# Mutations in a minibinder against FlgN

The target was the flagellar biosynthesis protein FlgN from Spirochaetota.

Target sequence: MPSDGRLSKQELDERVAVLKRFRELLVRQREKFSDYMSLLERQRADIEKGDVDALVSHVELEQSIVSEIFSVQKVIDPLEDMYRASYSGAEPEGITELRSTLTTLKDEVVSRNSENRALLKQRMEMLRHEIMSVNNPYAKRKSVYSSAAEPTALDIKG

Starting binder: MKISNPSESEIEKEAEERFKKLTSGMSPEDKKEYLKTLIPLAKVMQNSFSNLAEIFGEDPSDDDQ

Structure prediction before any mutation:
């Protein structure tokens, strides 16, 4: 066995296989994050329309996409360790580009999810206020009495 | 405290007005049922984000806790 720093054909083939697999999983993960971004746009529209049936369906699909992202990541993480342990040169440009794209997609997904949750929360608060208005008929009464707990000098003469 | 400025995006205002039209046509009972349906959906959306944070190696429990 050559042990003088050269890679055997078998070692080269193994490194190529690891790199190819790692790249394939990064591509799949990019696809899943893109699917999630598309879903988040539809989810926003459903919140804006108040379409509950569509929103239920899209929230269920969201759970499925997140589960798939999780499953793919569980395979990516150990394969990245294998790749880094066997990698001895500059990272291939295709891998670097995929990492950059995934970082961007992650940030966009976080931002869009946050925006959608805030919008839904705001819509729920509007509903709560409308419901309170009906359940509390005194919500329309104006307080015509203001407490003068600390009279001013002008009030004292009166 | 900051005064809410109505000069924000016209798209947001139009969407809010359409939502008010939708809900103004609902009975009080229908509004309550609508809200009850939204509560678990909001929770699922929040849990989805929290699960993603764990996937990326961020610990949500470390934030200001």
């Amino acid at each position: 066995m050559p042990s003088d720093g050269r890679l055997s054909k078998q070692e080269l083939d193994e490194r190529v296989a690891v790199l190819k697999r790692f790249r394939e999983l990064l591509v799949r993960q990019r696809e899943k994050f893109s699917d999630y971004m598309s879903l988040l746009e539809r989810q926003r529209a459903d919140i804006e329309k108040g379409d509950v049936d569509a929103l239920v369906s899209h929230v269920e699909l969201e759970q499925s996409i997140v589960s798939e992202i999780f499953s793919v990541q569980k395979v990516i993480d150990p394969l990245e360790d294998m790749y880094r342990a066997s990698y001895s040169g500059a990272e291939p440009e295709g891998i670097t580009e995929l990492r950059s794209t995934l970082t961007t997609l992650k940030d966009e997904v976080v931002s869009r999810n946050s925006e959608n949750r805030a919008l839904l929360k705001q819509r729920m608060e509007m509903l709560r206020h409308e419901i309170m208005s009906v359940n509390n008929p005194y919500a329309k009464r104006k307080s015509v009495y203001s407490s003068a707990a600390e009279p001013t000098a002008l009030d004292i003469k009166g | 405290m900051k005064i809410s400025n109505p000069s924000e995006s016209e798209i947001e205002k139009e969407a809010e007005e359409r939502f008010k039209k939708l809900t103004s046509g609902m009975s009080p009972e229908d509004k309550k049922e609508y809200l009850k349906t939204l509560i678990p959906l909001a929770k699922v959306m929040q849990n989805s984000f929290s699960n993603l944070a764990e996937i990326f190696g961020e610990d949500p429990s470390d934030d200001d806790q």

All structures and binding changes described here were predicted by computation, not observed in experiments.

## Mutant 1: E16Q

Glu16, in the binder's first helix, hydrogen-bonded to target Gln122 and lay against Met126. Changing it to glutamine left predicted affinity about the same, so the starting binder remained the template, the best design so far. Gln16 touched both target residues without the hydrogen bond, suggesting that neither the bond nor the charge mattered much.

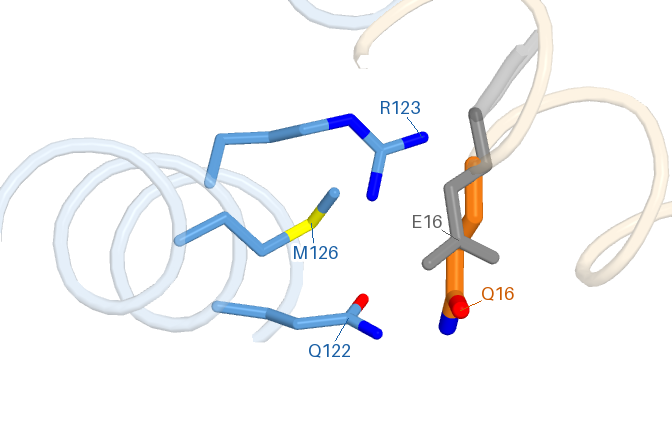
E16Q beside target Gln122 and Met126, with the old side chain in gray, the new one in orange and target residues in blue. Each close-up shows one of several predicted models, with close polar atoms joined by dashes; the text goes by what most predictions agree on, which may be fewer bonds.

## Mutant 2: N51R

Asn51, in the binder's second helix, only grazed target Val66. The arginine mutant ranked higher and became the template. Arg51 lay against target Val66 and Phe70, probably because its longer side chain could cover this hydrophobic surface. Changes elsewhere may have contributed, including new hydrogen bonds from binder Ser48 to target Glu62 and from the binder's Met45 backbone to target Asn113.

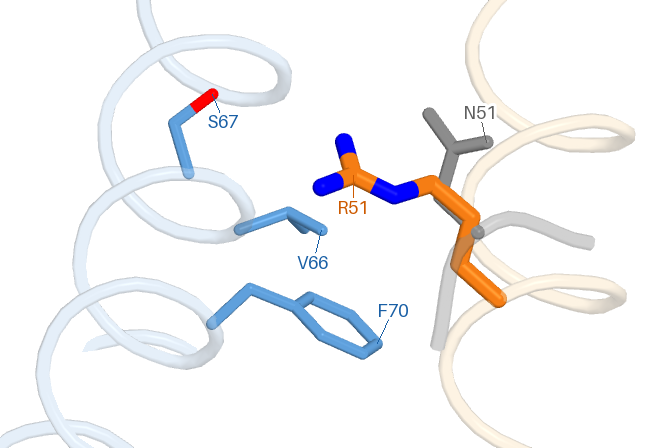
N51R with target Val66, Ser67 and Phe70.

## Mutant 3: I55M

Methionine replaced Ile55, which met target Phe70 and Gln73 near the end of the second helix. The mutation was predicted to be tolerated but was not kept. Met55 held those contacts and also reached target Ile69, though its flexibility may have offset the extra packing.

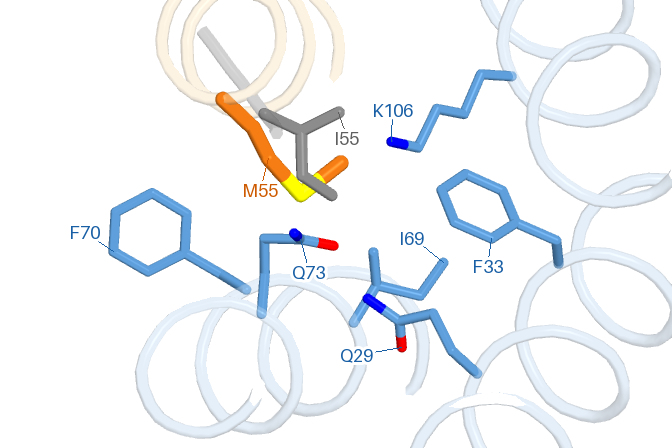
I55M with target Ile69, Phe70 and Gln73.

## Mutant 4: L38D

Leu38, in the second helix, sat against target Leu120 and Met124. With aspartate there, predicted affinity was far lower, and the mutant was discarded. No reliable bound structure emerged, so its contacts were unknown. The likely cause was the cost of stripping water from a charged group to bury it among hydrophobic side chains.

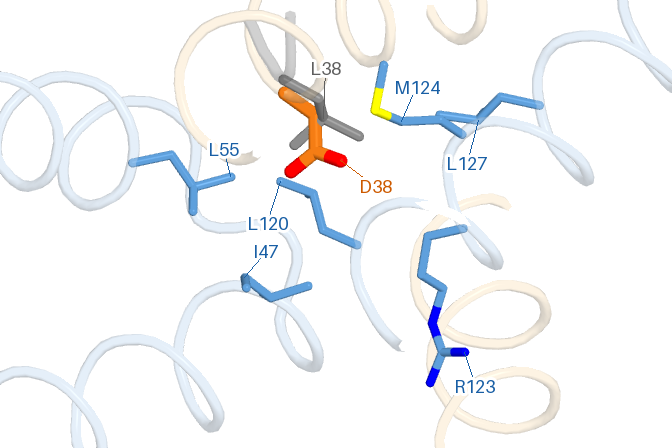
L38D laid onto the template's pose, with target Leu55, Leu120 and Met124.

## Mutant 5: L22F

Leu22, in the first helix, made only glancing contact with target Lys49. The phenylalanine mutant ranked level with the template, which stayed in place. The ring reached target Gly50, apparently too peripheral a contact to matter.

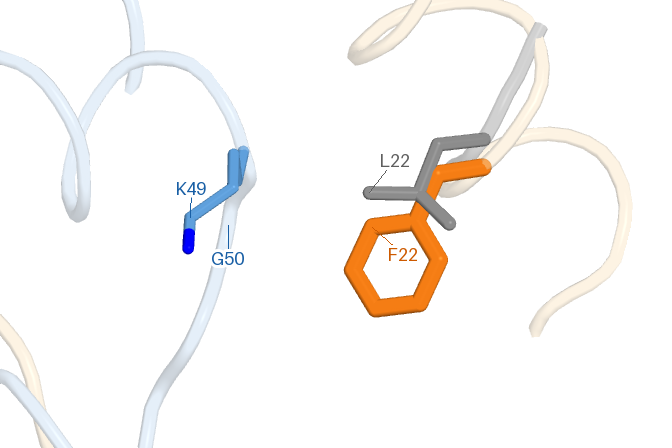
L22F with target Lys49 and Gly50.

## Mutant 6: L35R

Arginine replaced Leu35, a second-helix residue nestled among target Met124, Leu127, Arg128 and Ile131. Predicted affinity hardly moved, and leucine was retained. Arg35 hydrogen-bonded to the target's Met124 backbone and still touched Leu127 and Arg128. The new bond may have been balanced by the loss of the Ile131 contact and by repulsion from Arg128.

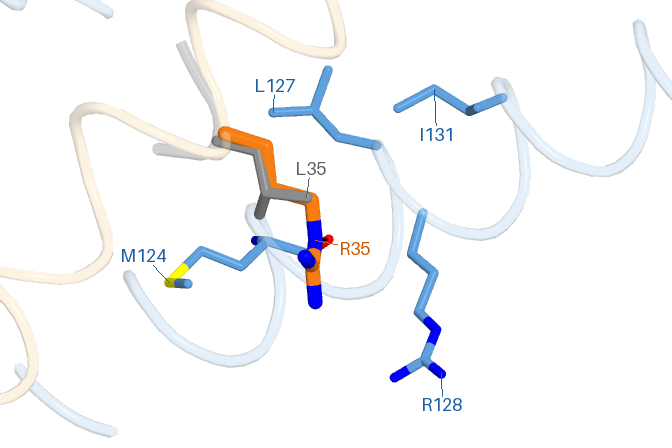
L35R with target Met124, Leu127, Arg128 and Ile131.

## Mutant 7: F56I

Phe56, at the end of the second helix, contacted target Phe33 and Lys106. Isoleucine was predicted to be tolerated, without displacing the template. Ile56 touched target Val110 instead, while elsewhere the binder gained packing and lost its hydrogen bonds to target Glu62 and Asn113. These changes may have roughly cancelled.

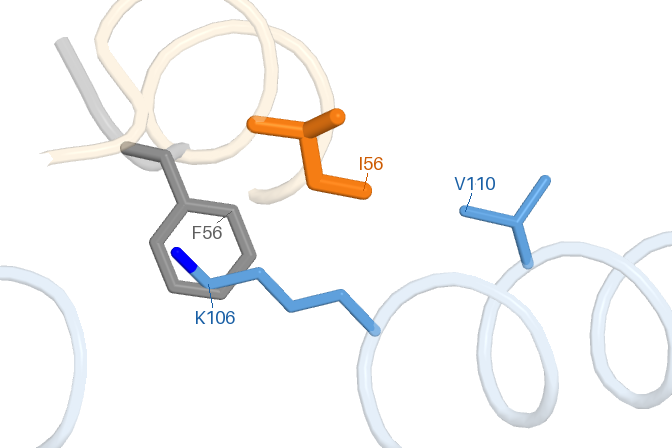
F56I with target Lys106 and Val110, the old binder laid onto the new pose.

## Mutant 8: F49P

Phe49, within the second helix, rested on target Val110, Asn113 and Arg117. The proline mutant was expected to be a weaker binder and was dropped. Pro49 touched only Asn113, and the binder's Met45 backbone lost its hydrogen bond to that residue. Proline is small and lacks the amide hydrogen that a helix relies on, so both lost packing and helix distortion were plausible causes.

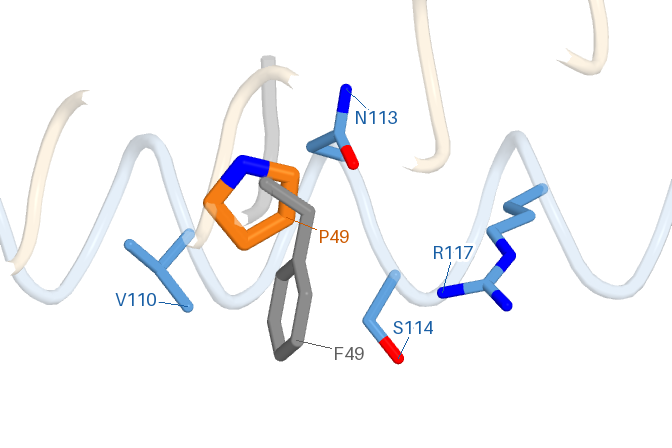
F49P with target Val110, Asn113 and Arg117.

## Mutant 9: L22Y

Binder Leu22, just within reach of target Lys49, was changed to tyrosine. The ranking was essentially unchanged, and the template stood. Tyr22 and binder Phe19 both made contact with target Gly50, but as with phenylalanine, a ring at this edge seemed to add little.

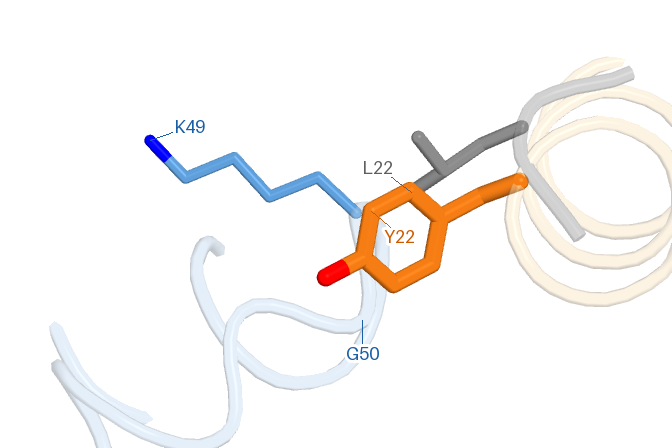
L22Y with target Lys49 and Gly50.

## Mutant 10: M45F

Met45, midway along the second helix, touched target Gln43, Asn116 and Arg117, and its backbone hydrogen-bonded to Asn113. Phenylalanine gave similar predicted affinity and was not adopted. Phe45 traded target Asn116 for Leu120 and preserved the backbone bond, suggesting that the site had room for a ring but no particular need of one.

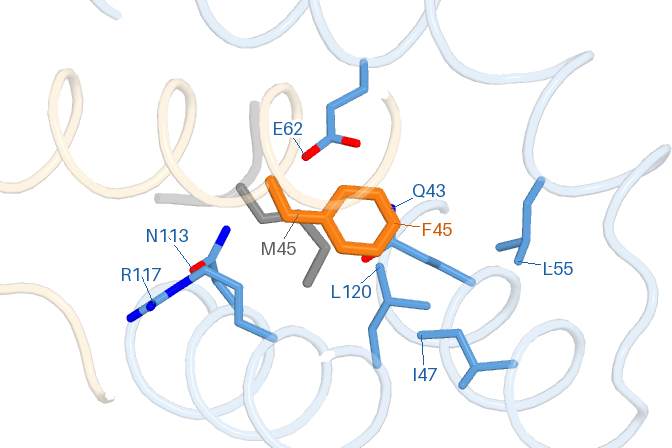
M45F with target Gln43, Asn113, Arg117 and Leu120.

## Mutant 11: L38M

Methionine replaced binder Leu38 against target Leu120 and Met124. This mutant ranked alongside the template and was not carried forward. Met38 maintained both contacts and added target Arg123. The contrast with aspartate suggested that hydrophobic character mattered more here than exact shape.

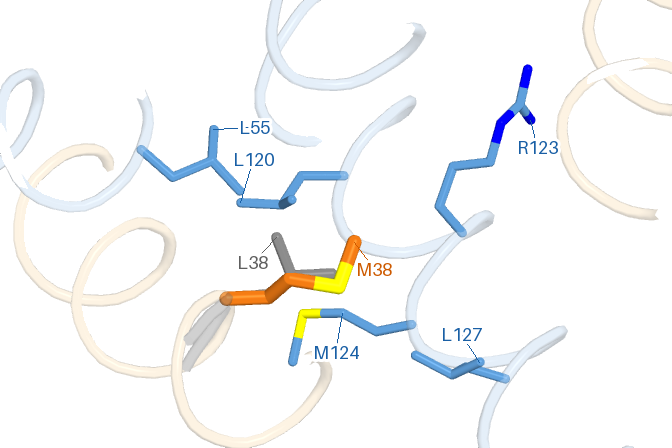
L38M with target Leu120, Arg123 and Met124.

## Mutant 12: K32I

Lys32, early in the second helix, leaned on target Ile131. Isoleucine was predicted to be neutral, so lysine stayed. Ile32 met the same residue, and binder Ser48 gained contact with target Val66. Lysine's hydrocarbon stem probably already supplied what packing this position offered.

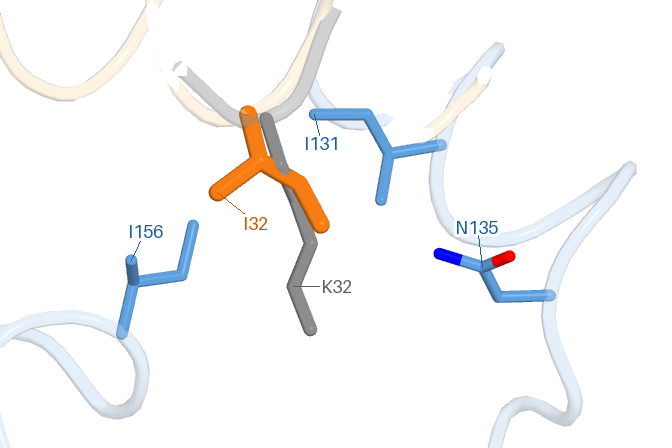
K32I with target Ile131 and Asn135.

## Mutant 13: Y34L

Tyr34, in the second helix, contacted target Gly50 and Leu127. Replacing it with leucine was predicted to be advantageous, and N51R/Y34L became the template. Leu34 retained those contacts and added target Val52. Binder Phe19, Leu22 and Thr37 also gained contact with target Glu48, Lys49 and Leu55, respectively. The smaller aliphatic side chain may have let both helices settle closer to the target.

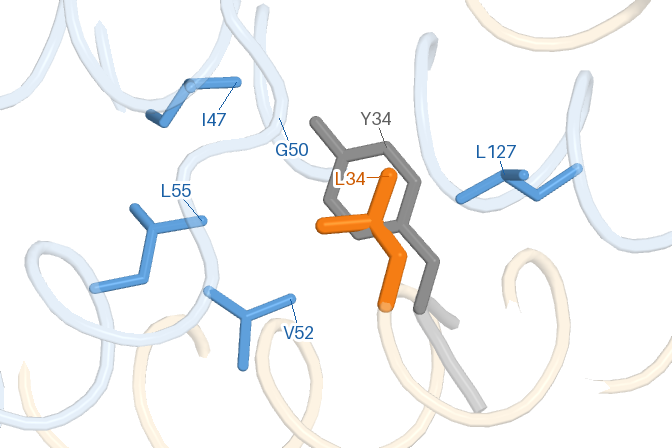
Y34L with target Gly50, Val52 and Leu127.

## Mutant 14: K32R

Binder Lys32, still against target Ile131, was changed to arginine. Predicted affinity was close to that of the new template, which was retained. Arg32 made the same contact, consistent with a position that needed little more than some hydrocarbon beside Ile131.

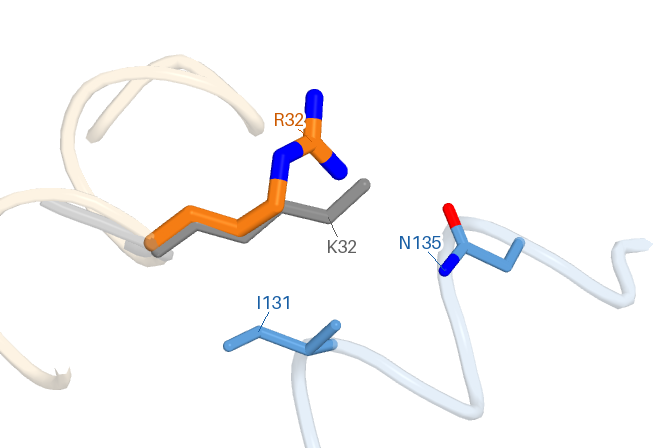
K32R with target Ile131 and Asn135.

## Mutant 15: I39L

Ile39, in the second helix, touched target Met124. The mutant bearing its isomer, leucine, ranked lower and was set aside. Leu39 still met Met124, so the local contacts did not explain the result. Binder Phe19, Leu22 and Leu34 lost contact with target Glu48, Lys49 and Gly50 while other contacts formed, so the different branching may have shifted the binder's seating.

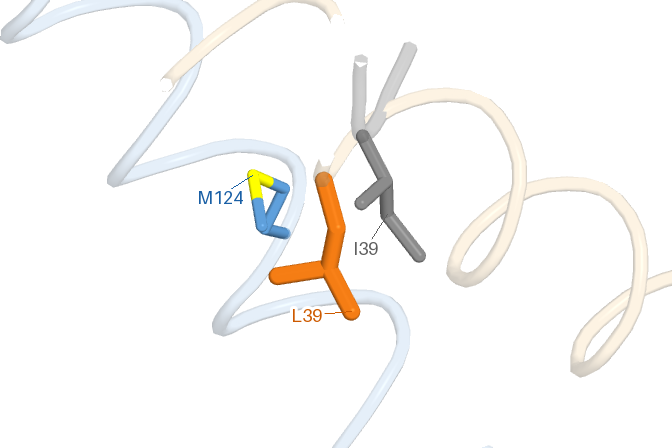
I39L with target Met124.

## Mutant 16: M45N

Binder Met45 lay among target Gln43, Asn113, Asn116 and Arg117. The asparagine mutant was expected to bind about equally well and was not kept. Asn45 hydrogen-bonded to Gln43, touched Arg117 and retained the backbone bond to Asn113. In these polar surroundings, a hydrogen bond could plausibly compensate for reduced packing.

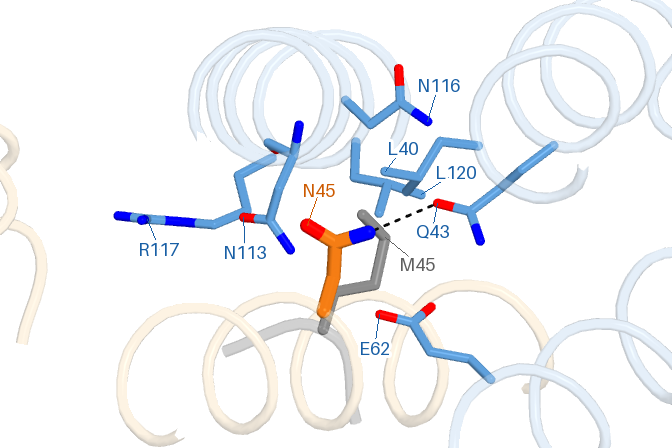
M45N with target Gln43, Asn113 and Arg117.

## Mutant 17: L22I

Isoleucine replaced binder Leu22, which now rested against target Lys49. The ranking scarcely changed, and leucine remained. Ile22 kept that contact, again suggesting a permissive position. Binder Glu16 lost its hydrogen bond to target Gln122 at no apparent cost.

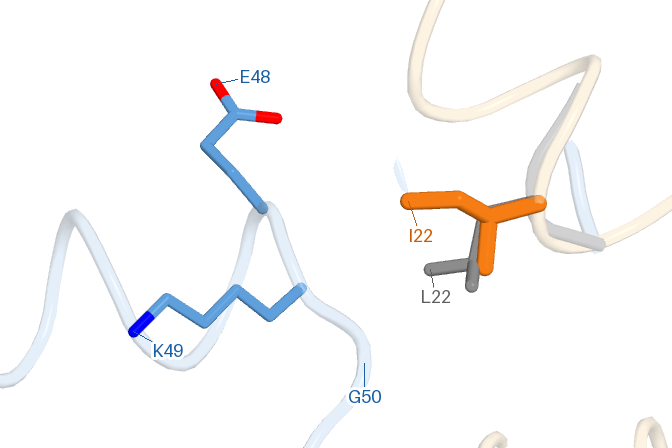
L22I with target Glu48, Lys49 and Gly50.

## The final design: Y34L/N51R

The best design carried Y34L/N51R. It ranked far higher than the starting binder, and its interface was predicted with confidence.

Final binder: MKISNPSESEIEKEAEERFKKLTSGMSPEDKKELLKTLIPLAKVMQNSFSRLAEIFGEDPSDDDQ

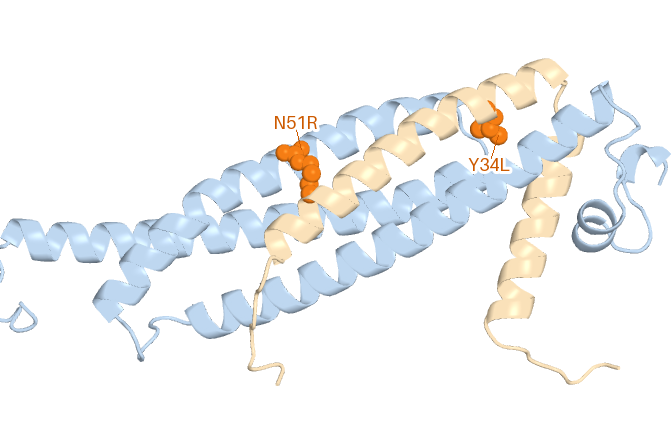
The final complex, with the target in pale blue, the binder in pale orange and binder Leu34 and Arg51 as orange spheres.

## What FlgN wanted from a binder

The binder's second helix carried most of the modelled interface. The predictions favored a hydrophobic core there: leucine or methionine at 38 against target Leu120 and Met124, leucine over tyrosine at 34 near target Val52 and Leu127, and isoleucine over leucine at 39. Further along, they favored keeping Phe49 against target Val110, Asn113 and Arg117, and placing a long arginine at 51 across target Val66 and Phe70. In the final model, Arg51 also hydrogen-bonded to target Ser67.

Binder positions 16, 22, 32, 35, 45, 55 and 56 accepted the substitutions tried without gain, so an added contact did not by itself mean higher predicted affinity. The changes to avoid were aspartate at 38 above all, proline within the helix at 49, and the seemingly conservative leucine at 39.